Engineer: A methionine, one of several clustered on the target's helices, lies beneath both the framework and the loops of this nanobody. The target is a bacterial propanoyl-CoA C-acyltransferase, possibly a single domain of it.

The target sequence is: MTFQDINDRIATMAAQKGGLGVSFKFAFPEGIIVVKNDGTVTNENEEADCTISATVENFSKVMSGDLNPMMAVMTGKIKISGDMSVAMKLQNLL

The starting nanobody is: DVQLVESGGGLVQPGGSLRLSCAASGFTLRNAISGWFRQAPGKEREFIGAIWASSGTTFYAVSVKGRFTISRDNSKNTLYLQMNSLRPEDTAVYYCAAYITDRSLGGPSVRYWGQGTLVTVSS

In silico complex, binder last:
């Protein structure tokens, strides 16, 4: 998947869910995706309750189910910053 | 400061069981993703499994699934690894690990390691 593919999927899922009451930032070398607490999406670097940092390749594997999120975090393929309890809501978006 | 101290390693016969402990200080296990790795001589460190923060959701590597169980006692701030049906290939130094984020938004996240405890499975 490309950065744009990931952005499109996240935007579609966020629109379907209508927001989670928390905000997420997905930071990639290629760019940033911010899902606001109402479900709107921007590519500007805004503050968020939880930031997830990864390569496009590793994040794509998590989205496809090829890489477990806990394994990804514990092996250093994904970094999570911010409130860990907020990170739990990531499953609802993905 | 953050510290993880493993204990409970030793020599065990094939088919036997062993329980490892990891005493954590400087943070609360309920607020971290924590788990176990192992490293056999001459091999890379291998992920065994982890337990997620407050939810307690667990995940295990295929090599140990069904034989190993991760649990924690939040009142003692201690993580456990129950190892059953041990095989000679389970011989390794076992490491406790924790992934901790700063309580502030956007703060740094750090992965911490214990010093390890040796498990030898041999006749």
């Amino acid at each position: 998947m490309t950065f744009q593919d990931i952005n499109d999927r996240i935007a579609t899922m966020a629109a379907q869910k209508g927001g989670l009451g928390v905000s997420f930032k997905f930071a990639f070398p290629e760019g940033i995706i911010v899902v606001k607490n109402d479900g709107t999406v921007t590519n500007e670097n805004e503050e968020a309750d939880c930031t997830i940092s990864a390569t496009v390749e590793n994040f794509s594997k998590v989205m496809s189910g090829d890489l477990n999120p806990m394994m990804a975090v514990m092996t250093g393929k994904i970094k999570i910053s911010g409130d860990m309890s907020v990170a739990m809501k990531l499953q609802n978006l993905l | 400061d953050v510290q993880l101290v493993e204990s409970g390693g030793g020599l065990v016969q094939p088919g036997g069981s062993l329980r490892l402990s990891c005493a954590a200080s400087g943070f609360t296990l309920r607020n971290a993703i924590s788990g176990w790795f192992r490293q056999a001589p001459g091999k890379e460190r291998e992920f065994i499994g982890a337990i997620w923060a407050s939810s307690g959701t667990t995940f295990y590597a295929v090599s140990v699934k069904g034989r190993f169980t991760i649990s924690r006692d939040n009142s003692k701030n201690t993580l456990y690894l129950q190892m059953n049906s041990l095989r000679p290939e389970d011989t390794a130094v076992y490491y406790c690990a924790a992934y901790i984020t700063d309580r502030s938004l956007g703060g740094p996240s750090v992965r911490y390691w214990g010093q390890g405890t040796l498990v030898t499975v041999s006749s």

Analyst: That methionine is the target's M74. Numbering runs sequentially along each chain, with no antibody scheme. Every structure and effect here is computed rather than measured. Each design is compared with the best design so far, and its replacements carry forward only if it ranks higher.

Engineer: The binder's F59, in CDR2, rests against target N68 and M71. What does F59S do?

Analyst: It ranks lower, and no reliable binding pose emerges. Serine is probably too small and polar to cover M71 as the ring does.

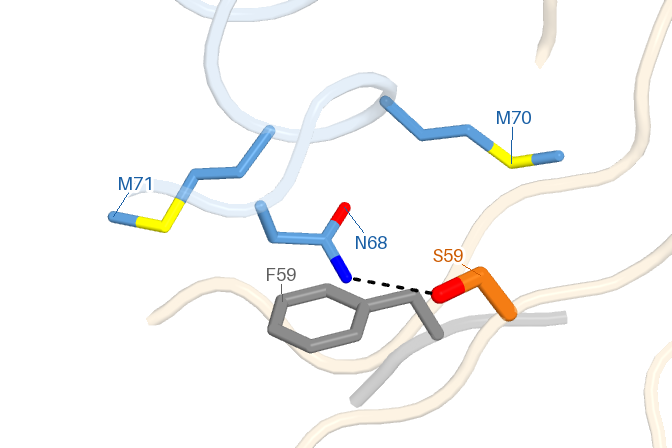
F59S is shown near target N68, M70 and M71, with the old side chain gray, the new one orange and target residues blue. In every panel, a dashed line is a polar contact in that particular model; the text counts only contacts that most of the models share.

Engineer: What about A50I in CDR2 with A98D in CDR3? A50 contacts target M70, while A98 grazes M74.

Analyst: This is a far poorer predicted binder, with no trustworthy pose. Crowding or a buried charge could be responsible, but the two replacements can't be separated.

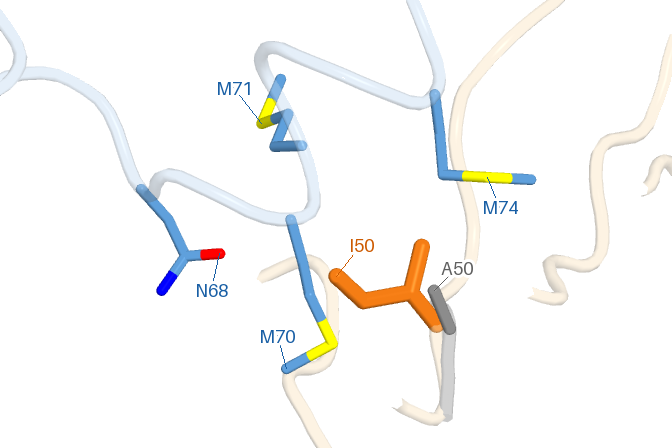
A50I is laid onto the earlier design's pose, near target N68, M70, M71 and M74.

Engineer: In CDR1, I33 meets target V73, M74 and M84. How does I33L fare?

Analyst: It is predicted to be neutral. Leucine keeps V73 and M74 and trades M84 for M70, apparently an even exchange of nonpolar surface.

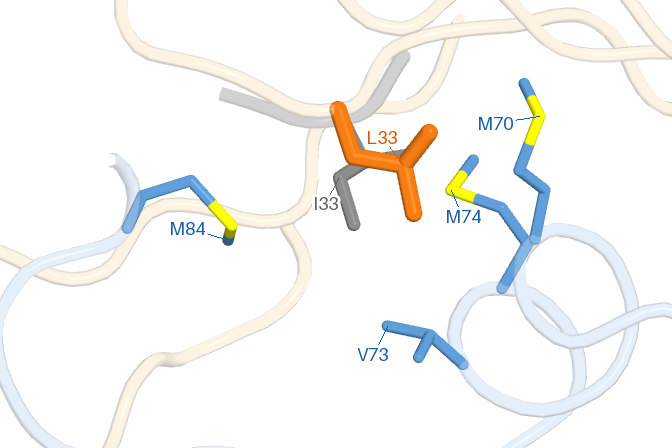
I33L is shown among target M70, V73, M74 and M84.

Engineer: And T57S, where the CDR2 threonine just brushes target M70?

Analyst: The ranking hardly moves. Serine brushes M70 too, so the methyl seems dispensable, although binder Y99 loses its packing against target I80.

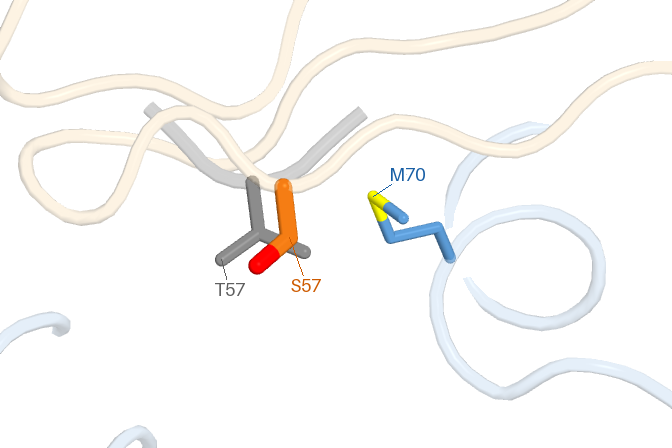
T57S is shown beside target M70.

Engineer: Back at A50, which touches target M70, what comes of A50Y?

Analyst: It ranks about the same. Tyrosine contacts target N68 and M70 and hydrogen-bonds to Q91, but binder I33 loses target V73 and M74, which may offset the gain. Bulk alone seems tolerable here.

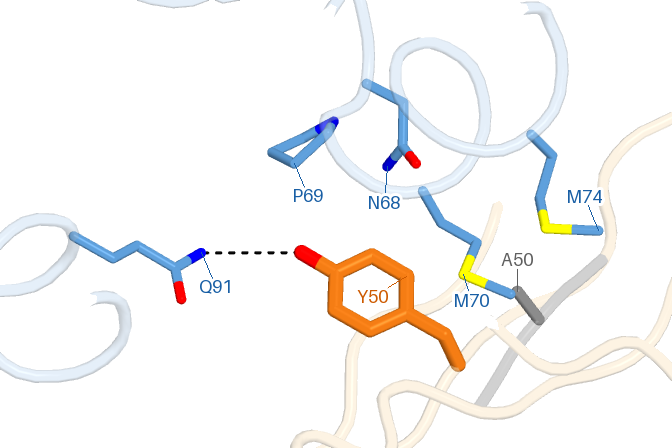
A50Y is shown with target N68, P69, M70, M74 and Q91.

Engineer: I33N puts an amide where isoleucine meets target V73, M74 and M84. What happens?

Analyst: That is expected to hurt badly, and the pose becomes uncertain. Since the similarly sized leucine is tolerated, polarity in a greasy patch is the likely problem.

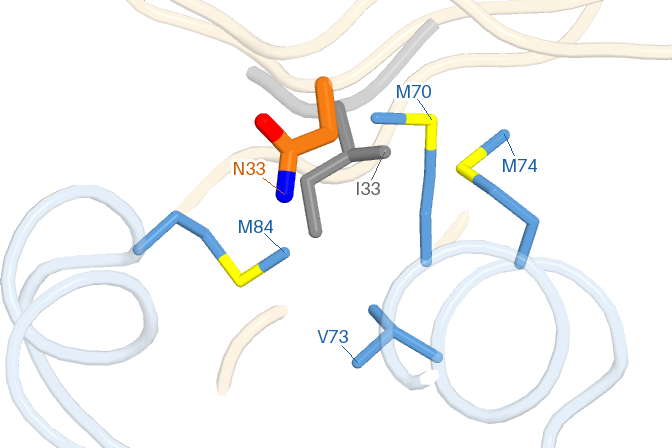
I33N is shown among target M70, V73, M74 and M84.

Engineer: W52 in CDR2 lies across target M70, A87 and M88. What about W52V?

Analyst: The design ranks far lower and can't be placed with confidence. Valine branches close to the backbone and may fit this loop poorly, though there are no contacts to confirm that.

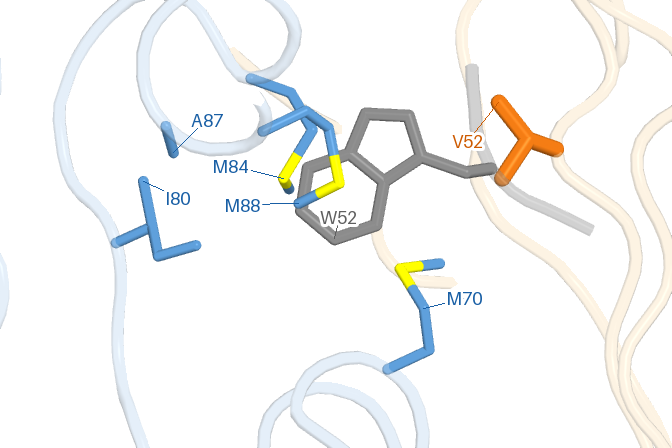
W52V is shown with target M70, I80, M84, A87 and M88.

Engineer: S34 in CDR1 only skims target M74. What does S34A give?

Analyst: A better predicted binder, which becomes the best design so far. Alanine still only skims M74, while binder W52 gains target M84. The effect is probably indirect, perhaps through packing within the nanobody.

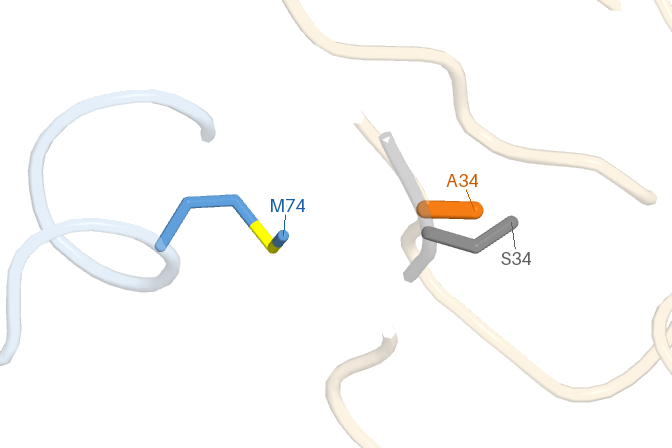
S34A is shown near target M74.

Engineer: With S34A in place, how about P108A? That CDR3 proline has no consistent target contact.

Analyst: It is predicted to be neutral. Alanine grazes target I80 and S81, and binder G107 gains a backbone hydrogen bond to target G82. Possibly balancing that, binder T101 and R111 lose packing against target M84 and M74, respectively.

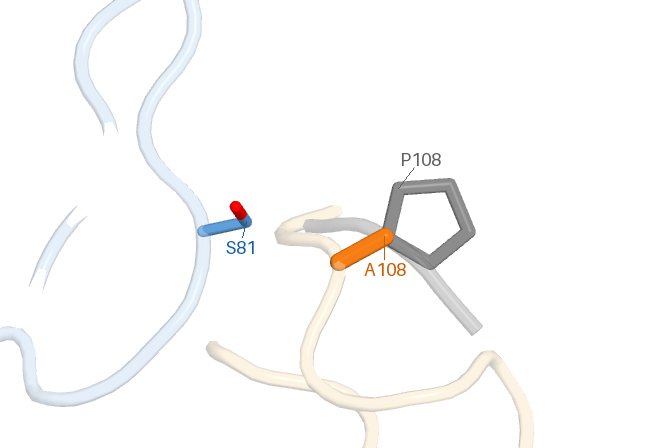
P108A is shown beside target S81.

Engineer: Consider I33F with S109L. I33 now touches target M70, V73, M74 and M84, and S109 in CDR3 hydrogen-bonds to the backbone of target I80.

Analyst: Together they are predicted to be strongly deleterious. F33 keeps the same partners, and L109 bonds backbone to backbone with I80 while contacting I80 and M84. Binder Y99, however, shifts its hydrogen bond from target I80 to V73. Added bulk at either position may displace it.

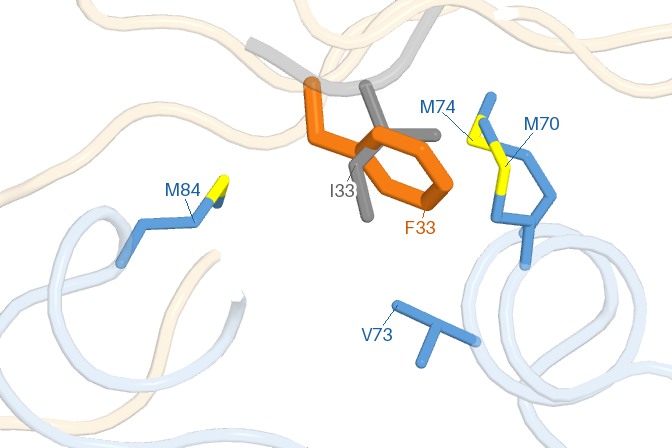
I33F is shown among target M70, V73, M74 and M84.

Engineer: What about S109G with R111Y? S109 bonds to target I80, and R111, also in CDR3, leans on target M74 and bonds to its backbone.

Analyst: The pair ranks higher and joins S34A in the best design so far. G109 holds I80 through its backbone. Y111 hydrogen-bonds to the backbone of target V73 and G76 and lies against V73, M74 and K79, while binder R103 gains a salt bridge to target D83. A ring tipped with a hydroxyl plausibly suits this mix of nonpolar surface and exposed backbone, but neither replacement can take sole credit.

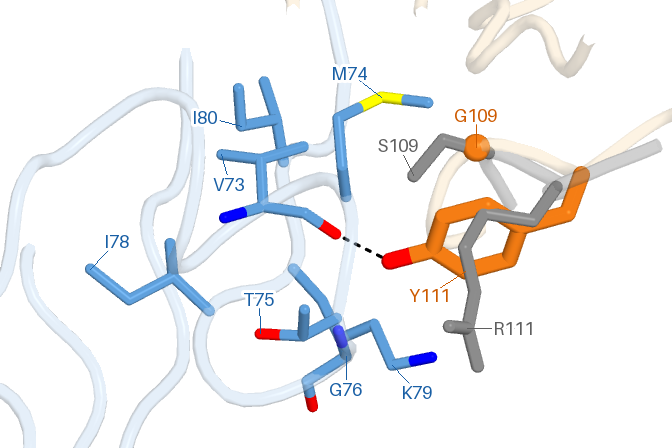
R111Y and S109G are shown with target V73, M74, G76, K79 and I80.

Engineer: Take W52E with T101I. W52 covers target M70, M84, A87 and M88. T101, in CDR3, touches target I80 and M84 and bonds to the G82 backbone.

Analyst: That design ranks far lower. E52 retains only M70 and M88, and I101 keeps its packing but loses the hydrogen bond. A charge among methionines, the missing hydroxyl, or both could explain it.

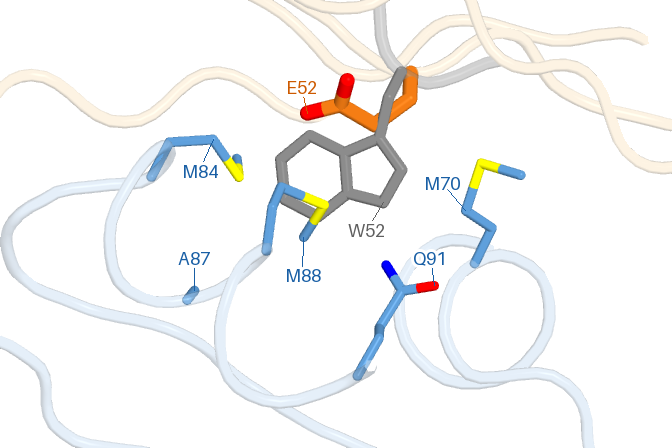
W52E is shown with target M70, M84, A87, M88 and Q91.

Engineer: And A50G with Y99F? A50 now just brushes target M70 and M74. Y99, in CDR3, contacts target V73, I80 and M84 and bonds to the I80 backbone.

Analyst: They are expected to hurt. F99 keeps the ring contacts without the hydrogen bond, and G50 grazes M70. The lost bond is a plausible cause, though glycine's flexibility may contribute.

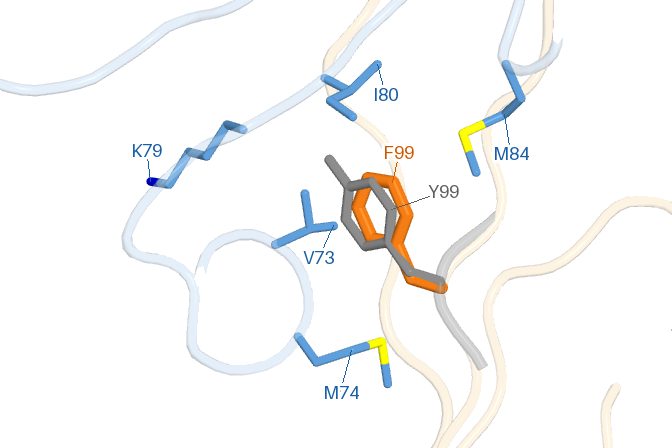
Y99F is shown with target V73, M74, K79, I80 and M84.

Engineer: W52G removes the side chain spanning target M70, M84, A87 and M88. Where does it rank?

Analyst: About level with the best design so far. Glycine hardly reaches M70 and M88, but binder I33 and A53 pick up M88. Neighbors may compensate in a way that valine or glutamate doesn't allow, although those designs differ elsewhere too.

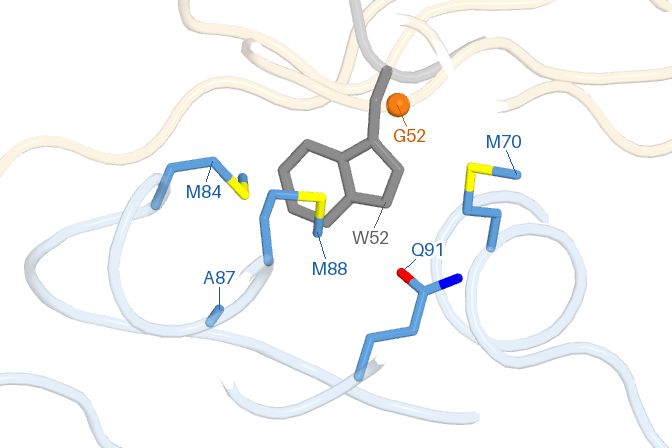
W52G is shown with target M70, M84, A87, M88 and Q91.

Engineer: What does F59R do where the ring meets target N68 and M71?

Analyst: It makes a much poorer predicted binder. Arginine touches N68 and M70 but leaves M71. As with serine, this suggests that M71 favors a nonpolar partner.

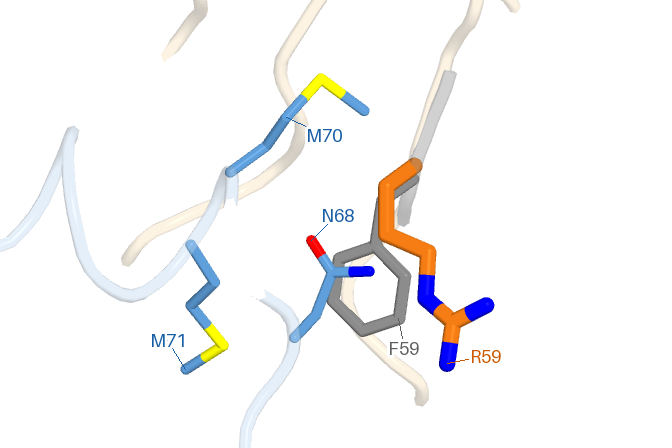
F59R is shown near target N68, M70 and M71.

Engineer: R103 in CDR3 has that salt bridge with target D83. How about R103K?

Analyst: No real change is predicted. Lysine keeps both the contact and the bridge, so either positive side chain seems to serve.

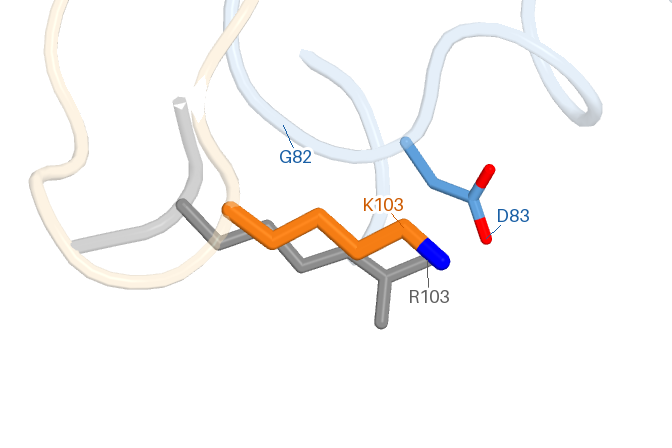
R103K is shown beside target G82 and D83.

Engineer: What about P108A with G109 and Y111 present? The proline now lightly touches target K79, I80 and S81.

Analyst: Here it is predicted to be beneficial, and it is kept. Alanine only grazes S81, but binder T101 gains target S81 and G82, and binder I33 gains target M70. The R103 salt bridge and the G109 backbone bond disappear. Since the same replacement is neutral beside S109 and R111, removing proline may let the loop settle more favorably only with its new neighbors.

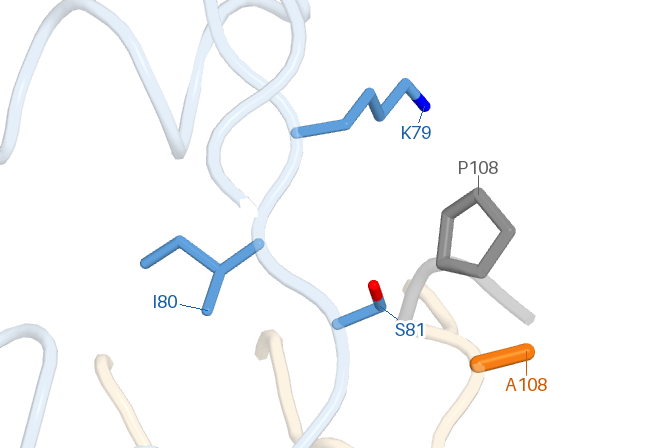
P108A is shown with target K79, I80 and S81.

Engineer: Which design ranks highest overall?

Analyst: The one carrying S34A, P108A, S109G and R111Y. It is a far better predicted binder than the start, with a confidently modelled interface.

Its sequence is: DVQLVESGGGLVQPGGSLRLSCAASGFTLRNAIAGWFRQAPGKEREFIGAIWASSGTTFYAVSVKGRFTISRDNSKNTLYLQMNSLRPEDTAVYYCAAYITDRSLGGAGVYYWGQGTLVTVSS

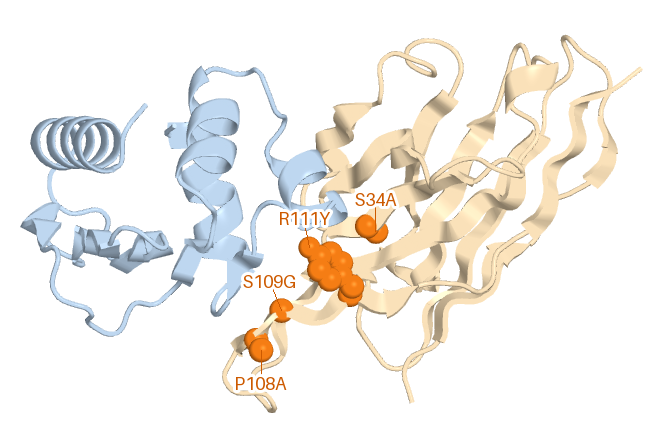
The whole final complex is shown with the target pale blue, the binder pale orange and the side chains that differ from the start as orange spheres.

Engineer: So what does this target want from a binder?

Analyst: The predictions favor nonpolar cover over its methionines, plus hydrogen bonds to the nearby backbone. On the binder, that cover comes from a medium aliphatic side chain at 33, the framework's F37 and F47, which go unvaried, and the rings of F59 and W52, though glycine is tolerated at 52. Y99, T101 and Y111 offer hydroxyls to the target's backbone, and G107 adds a main-chain bond. Small residues are favored at 34, and at 108 and 109 in combination with Y111.

They disfavor asparagine at 33, serine or arginine at 59, and valine at 52. Also expected to hurt, though judged only as pairs, are A50I with A98D, I33F with S109L, W52E with T101I, and A50G with Y99F.